A nanobody against a cyclic nucleotide-binding domain

A glutamine on a loop of the target sat where several nanobody side chains converged, beside strands bearing leucines and a tyrosine. The target was a cyclic nucleotide-binding domain-containing protein from Gammaproteobacteria. Every structure and outcome here was computed by comparing predicted interfaces, and none was measured.

The target sequence was MREGNTMKATGMERVHMLQNVPTFGGINDKVLSHLLSHSRTVEREAGEVIFREGDYTASMFVIEDGEVAIYKQKGGQDCLMVVLGEGECLGEMALFDYMPRSASALAQSDCRLIEITSQNLYDIYKQDMEQFALIQMNLGREIARRLRKADELCVKCPLKADADVKTFRQCQ

The starting nanobody was EVQLVESGGGQVETGGSLRLSCQASGSTFSIFFMAWFRQRPGKEREFVATILVTNDRTTYGSSVKGRFTISRDNAKSTVYLQMNSLKPEDTAVYYCYAFRNGRPSWGQGTQVTVSS

This is the structural model for those sequences.
């Protein structure tokens, strides 16, 4: 599907793109070059699923190009959580909590993603523990931002006619 | 179990306009995502426009952005593609796509031909 997926956009262009991604802010060229040389590029056509809620896969992805809709299925319906774009990460929770995918990801446009596996991160840990720590702090900031956004949504959720205070706290 | 039927295709002159419709039937409530794709002669299928039903967020392929508009009718499970400033390279079979309950559905396609 992609005519522009040629390897001519690799190397230093991709390294610089990653350095502008919040997850990799402050990460040096050497570490990112090594990461890219060992990571896979994943392409998805608009409308394709990247991963499904409940899958036992443990990779995170960085969106190099395109938009991805994150959703959960509730009551037989697909409920949108967020749309992520270029430079944003998805799927990282499975790397932290060792649980199945907590949500599904659907390509809203044609997408090119960098897949980062547990092994890729472990290789960074072995190569440069300080750089690994910076990546973890960056990811923590991303998770914190998403938690704050989820808290805002819970505050905005309407109460049921017979609402339970405990249910309200859980944003049901 | 969503069935999609495209309509509105046909022949039109360069610079003209055409509006495609896609009507969904069957188990149509809770459709999450709808889209138009096209397959030009001798080319791979490519997306044209997408819409998330929940919030009407849209995306467009680079070759059609600014000329085509995707929209939908909330009262019906119908999506439209308004195609303006048509060019000969827009000649293609246009397909409707819906994603519901984790499953995709495709229409049979409608031919659009843009003459010199």

Numbering ran sequentially along each chain, without an antibody scheme, making that glutamine Q108. All mutations were in the nanobody, and each mutant was compared with the baseline, the best design up to that point.

We began in CDR3 with G102P, at a glycine whose backbone hydrogen-bonded to the target's R52. In the model, it appeared to impair binding greatly. No reliable pose emerged, perhaps because proline restricted the backbone shape this loop needed.

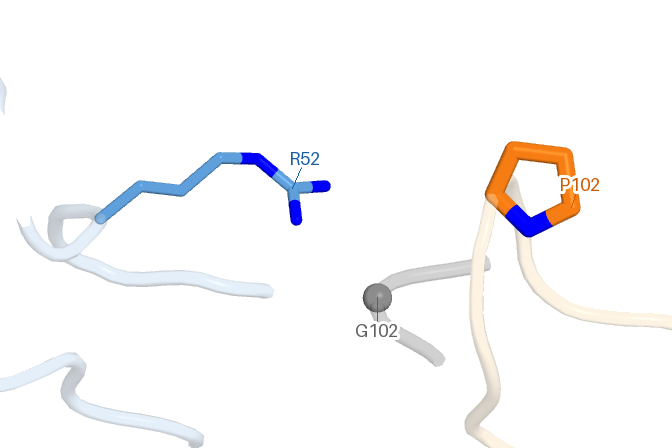
G102P overlaid on the baseline pose by target R52, with the old side chain gray, the new one orange and target residues blue. Throughout, dashed lines are the polar contacts of just the one model drawn; the description keeps to bonds found in a majority of the models.

Next door, N101T replaced an asparagine that hydrogen-bonded to target Q73 and, through its backbone, to D78. For predicted binding, this was a large step backward. The model could not place the nanobody with confidence; threonine may have been too short to reach Q73.

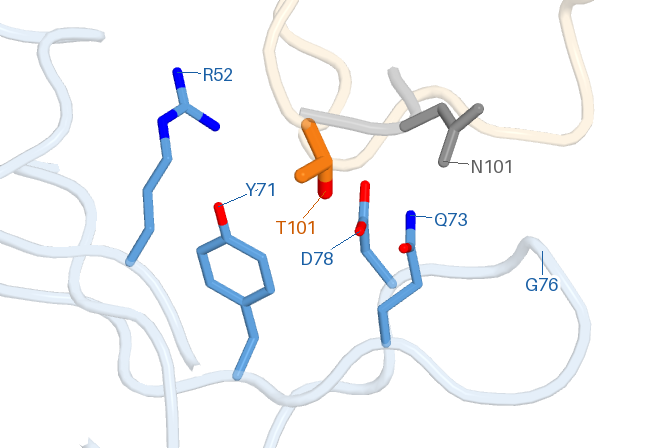
N101T overlaid on the baseline pose near target Q73 and D78.

F32L+G102E changed that same glycine and a CDR1 phenylalanine lying against target A69, Y71, D78, L80 and L106. Here the pair kept predicted binding about steady. The leucine retained only Y71 and D78. The glutamate formed a salt bridge with R52 and a hydrogen bond with Y71, but sat near the like-charged D78. Elsewhere, nanobody R45 lost its salt bridge to target E45. Gains and losses may have canceled.

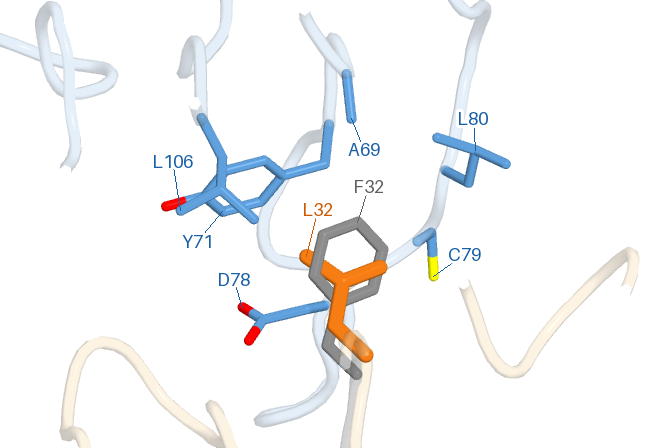
F32L with target A69, Y71, D78, L80 and L106.

S30L+T54F altered a CDR1 serine touching target Q77 and a CDR2 threonine touching L80. This mutant was predicted to bind far worse. Its pose was uncertain, and although added bulk could have crowded the interface, neither mutation could be singled out.

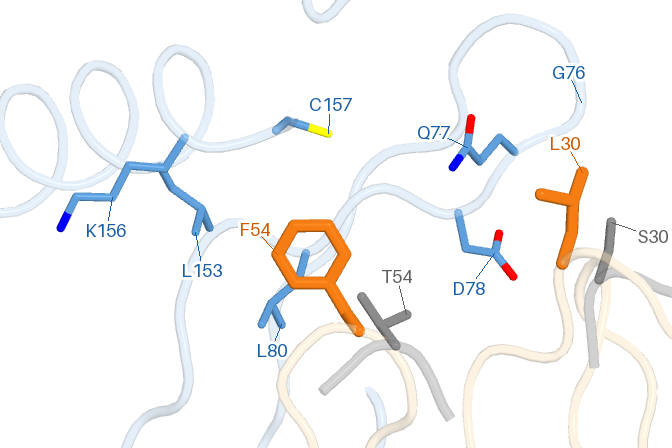
S30L+T54F near target Q77, D78 and L80.

F32S+L52N changed the CDR1 phenylalanine together with a CDR2 leucine that rested on target A69, L80 and Q108. As modeled, the pair appeared to weaken binding severely. No convincing complex formed, plausibly because small polar side chains covered the greasy patch around A69 and L80 poorly.

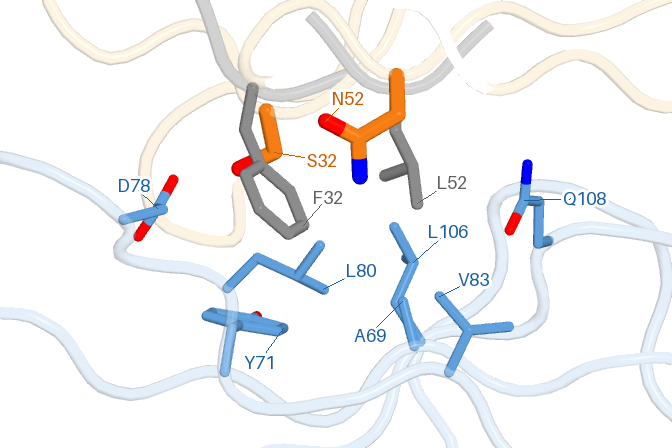
F32S+L52N overlaid on the baseline pose near target A69, Y71 and L80.

S30N+T54I returned to the residues touching target Q77 and L80. In terms of predicted binding, it was a major setback. Yet the asparagine gained hydrogen bonds to Q77 and the G76 backbone, and the isoleucine still met L80. The salt bridge from nanobody R45 disappeared, but F32L+G102E had lost that too without an overall cost, so the contacts did not explain the result.

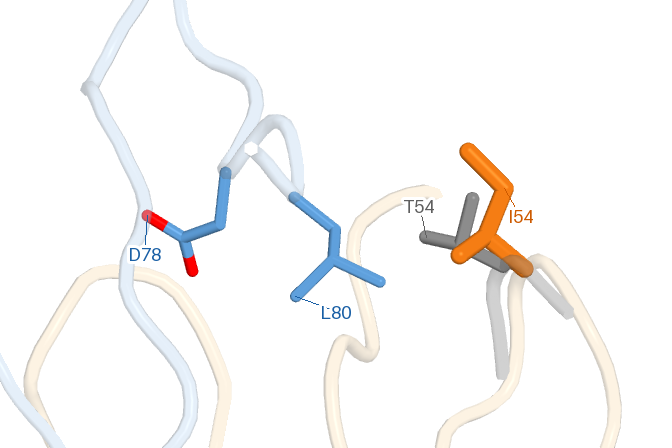
T54I beside target D78 and L80.

N55R+F99S replaced a CDR2 asparagine that only grazed target L80 and a CDR3 phenylalanine set against V49, Y71 and L106. Here the mutations sharply lowered predicted binding, leaving no dependable pose. Removing the ring from that hydrophobic surface seemed the likelier cause, though the arginine might have contributed.

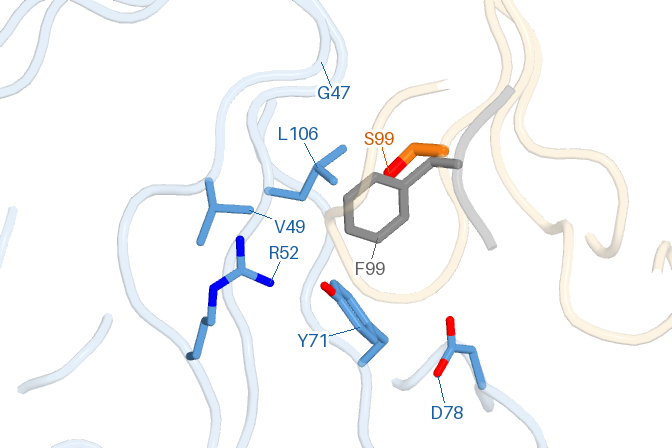
F99S near target V49, Y71 and L106.

In F33A+T50I, the original CDR1 phenylalanine touched target G47, L106 and Q108, while the CDR2 threonine touched Q108 and hydrogen-bonded to its backbone. The mutant was expected to bind much worse. The model found no clear docking arrangement. Alanine offered little packing surface and isoleucine had no hydroxyl, so either could have been responsible.

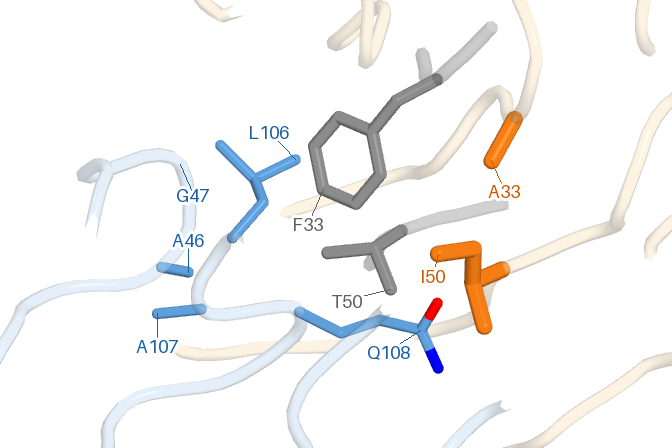
F33A+T50I near target G47, L106 and Q108.

L52Y changed only the leucine lying on target A69, L80 and Q108. When modeled, it appeared to damage binding badly. No trustworthy pose remained, suggesting that a long, rigid ring with a polar tip fitted this space less well than leucine.

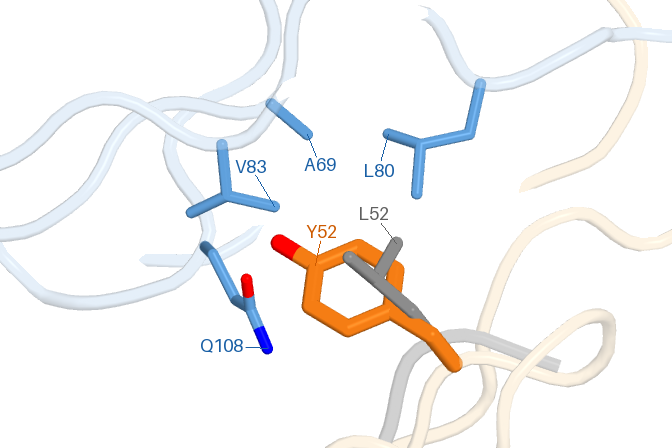
L52Y overlaid on the baseline pose near target A69, L80 and Q108.

T58N+T59D replaced neighboring CDR2 threonines. The former just brushed target Q108; the latter contacted Q108 and S109 and hydrogen-bonded to the Q108 backbone. For predicted binding, the pair was a long step backward, and the placement became uncertain. Aspartate, which normally cannot donate a hydrogen bond, may have been a poor partner for that backbone, but it was not tested alone.

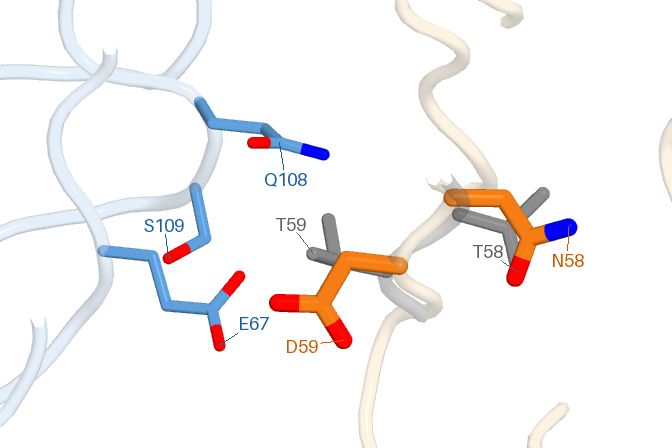
T58N+T59D near target E67, Q108 and S109.

F33Y+L52V revisited the phenylalanine over target L106 and the leucine over L80, both also touching Q108. Here the mutations reduced predicted binding steeply. With no well-defined pose, I could only suspect that the added hydroxyl lacked room, or that valine fell short of the surface.

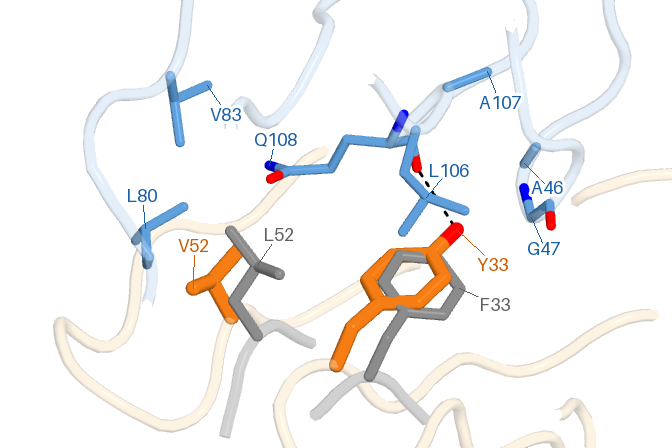
F33Y+L52V near target G47, L80, L106 and Q108.

F32Y+T54S added a hydroxyl to the ring between target Y71 and L80 and trimmed a methyl from the threonine beside L80. This mutant was expected to bind far less well. The model settled on no firm pose. Burying an unpaired hydroxyl could have been costly, although the serine's share remained unknown.

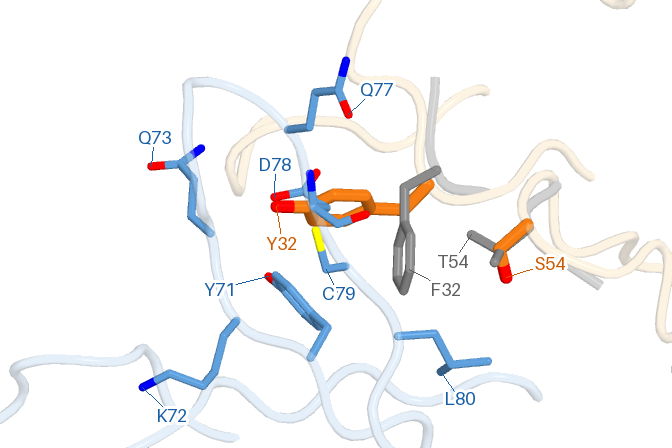
F32Y+T54S overlaid on the baseline pose near target Y71, D78 and L80.

R57T replaced a CDR2 arginine that formed a salt bridge with target E67, lay against V83 and made a backbone hydrogen bond to Q108. In the model, it appeared to impair binding, plainly though not drastically. The threonine kept only a glancing contact with Q108, so arginine's reach and charge were probably both useful.

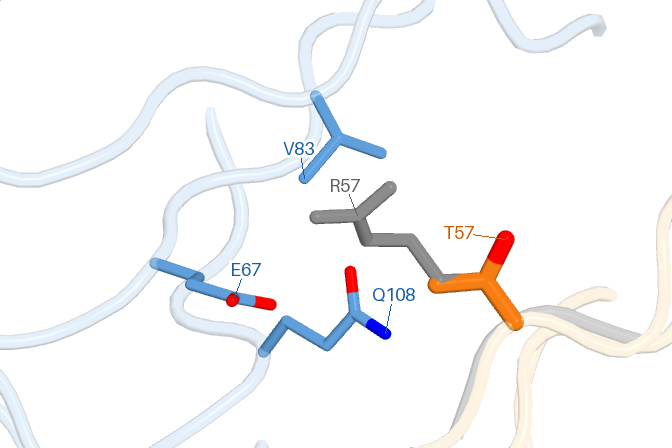
R57T with target E67, V83 and Q108.

T50R changed just the threonine hydrogen-bonded to the target's Q108 backbone. In terms of predicted binding, it fell far behind the baseline. No credible pose was found; a long, charged side chain probably could not fit where the small hydroxyl had.

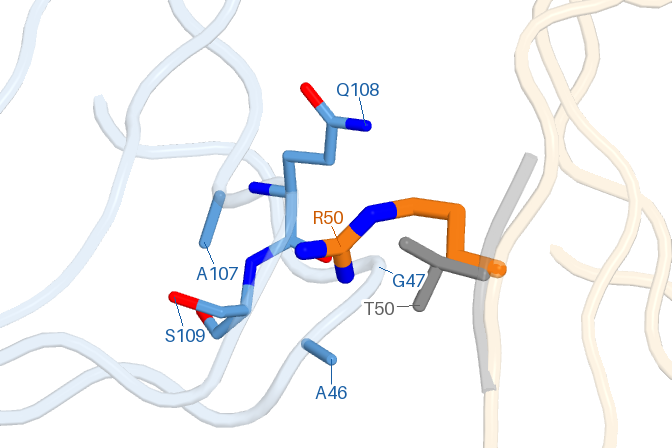
T50R overlaid on the baseline pose near target A107, Q108 and S109.

T54A changed only the threonine touching target L80. Here the mutation raised predicted binding, and this mutant became the baseline. Alanine still touched L80, so the contacts alone gave no explanation. A small, nonpolar group may simply have sat more comfortably there, consistent with the earlier phenylalanine, isoleucine and serine mutants, although each of those carried another mutation.

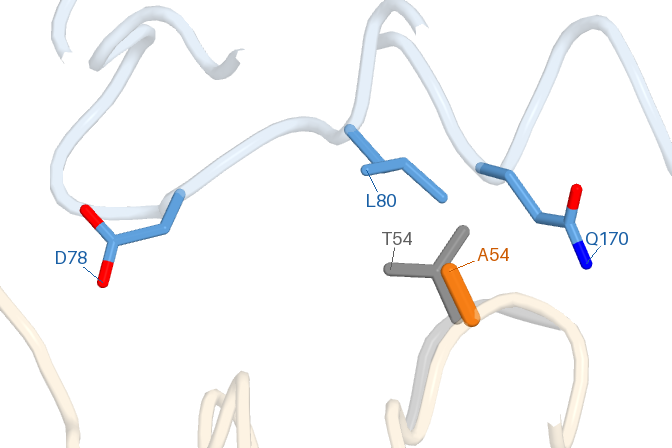
T54A beside target D78 and L80.

On that background, S30T+F33M replaced the serine touching target Q77 and the phenylalanine touching G47, L106 and Q108. This mutant was predicted to bind better, and both mutations joined the baseline. The threonine still met Q77, while the methionine kept L106 and Q108 but gave up G47. Nanobody T50 also gained a hydrogen bond to the Q108 side chain. Flexible methionine may have allowed that adjustment while preserving hydrophobic cover, but the credit belonged to the pair.

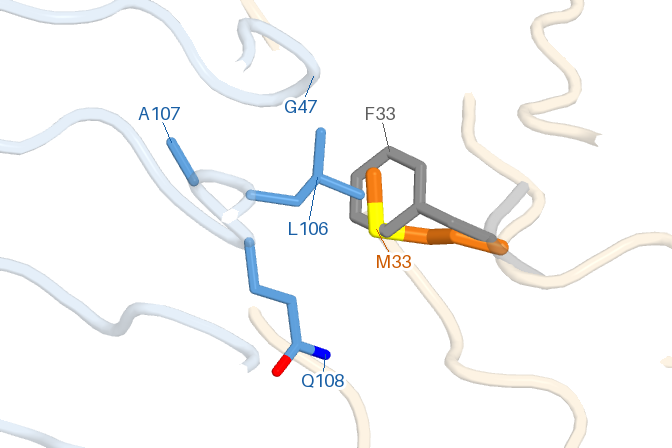
F33M with target G47, L106 and Q108.

T50M+G102Q changed the threonine now bonded to both the backbone and side chain of target Q108, and the glycine whose backbone now bonded to R52 and D78. As modeled, the pair appeared to impair binding greatly. The methionine touched Q108 without hydrogen-bonding, and the glutamine kept only the backbone bond to D78. Nanobody M33 also lost contact with Q108, F47 with D110, and L52 with A69. Since position 102 had tolerated glutamate in another pair, I suspected the missing hydroxyl at position 50, without being able to isolate it.

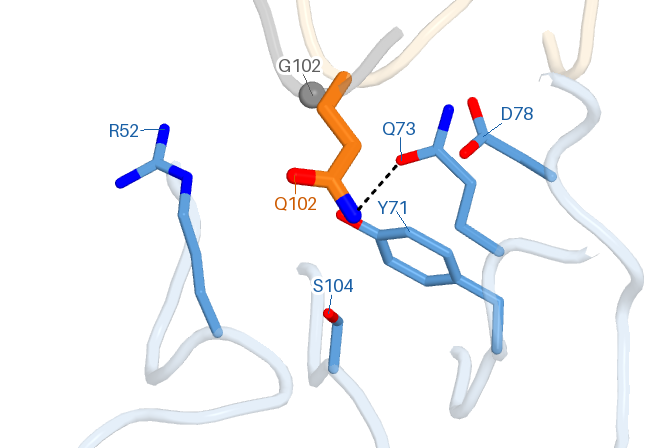
G102Q near target R52, Y71 and D78.

The best design overall was S30T+F33M+T54A, with a confidently modeled interface and far better predicted binding than the start.

Its sequence was EVQLVESGGGQVETGGSLRLSCQASGSTFTIFMMAWFRQRPGKEREFVATILVANDRTTYGSSVKGRFTISRDNAKSTVYLQMNSLKPEDTAVYYCYAFRNGRPSWGQGTQVTVSS

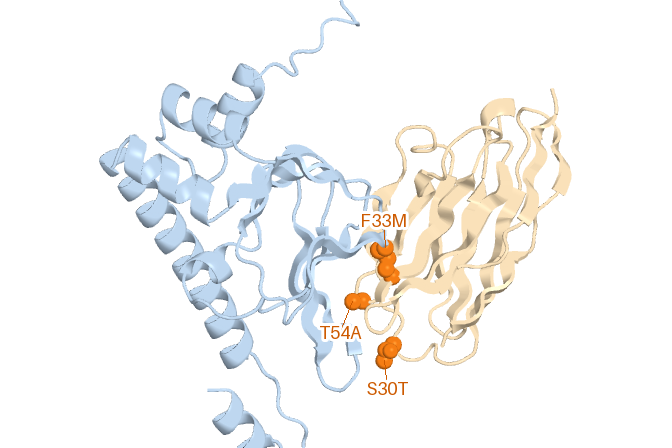
The final complex, with the target pale blue, the nanobody pale orange and the mutated side chains as orange spheres.

So what did this target want? Around its Q108, the predictions favored small hydrogen-bonding side chains, nanobody T50 and T59, with R57 reaching across to target E67. Over the target's V49, A69, Y71, L80 and L106, they favored hydrophobic cover from nanobody F32, M33, L52 and F99, a small alanine at position 54, and threonine at position 30 alongside. In CDR3, they favored keeping N101 for target Q73 and an unconstrained backbone at position 102. Framework F37 and F47 and CDR3 Y97 also contacted the target, but went untested.

The predictions argued against arginine at position 50, tyrosine at 52, proline at 102, and threonine at 57 or 101. On the weaker evidence of paired mutations, they also discouraged bulk at position 54 and polar groups in the hydrophobic patch. Overall, they favored close-fitting nonpolar side chains around intact hydrogen bonds to the target's Q108.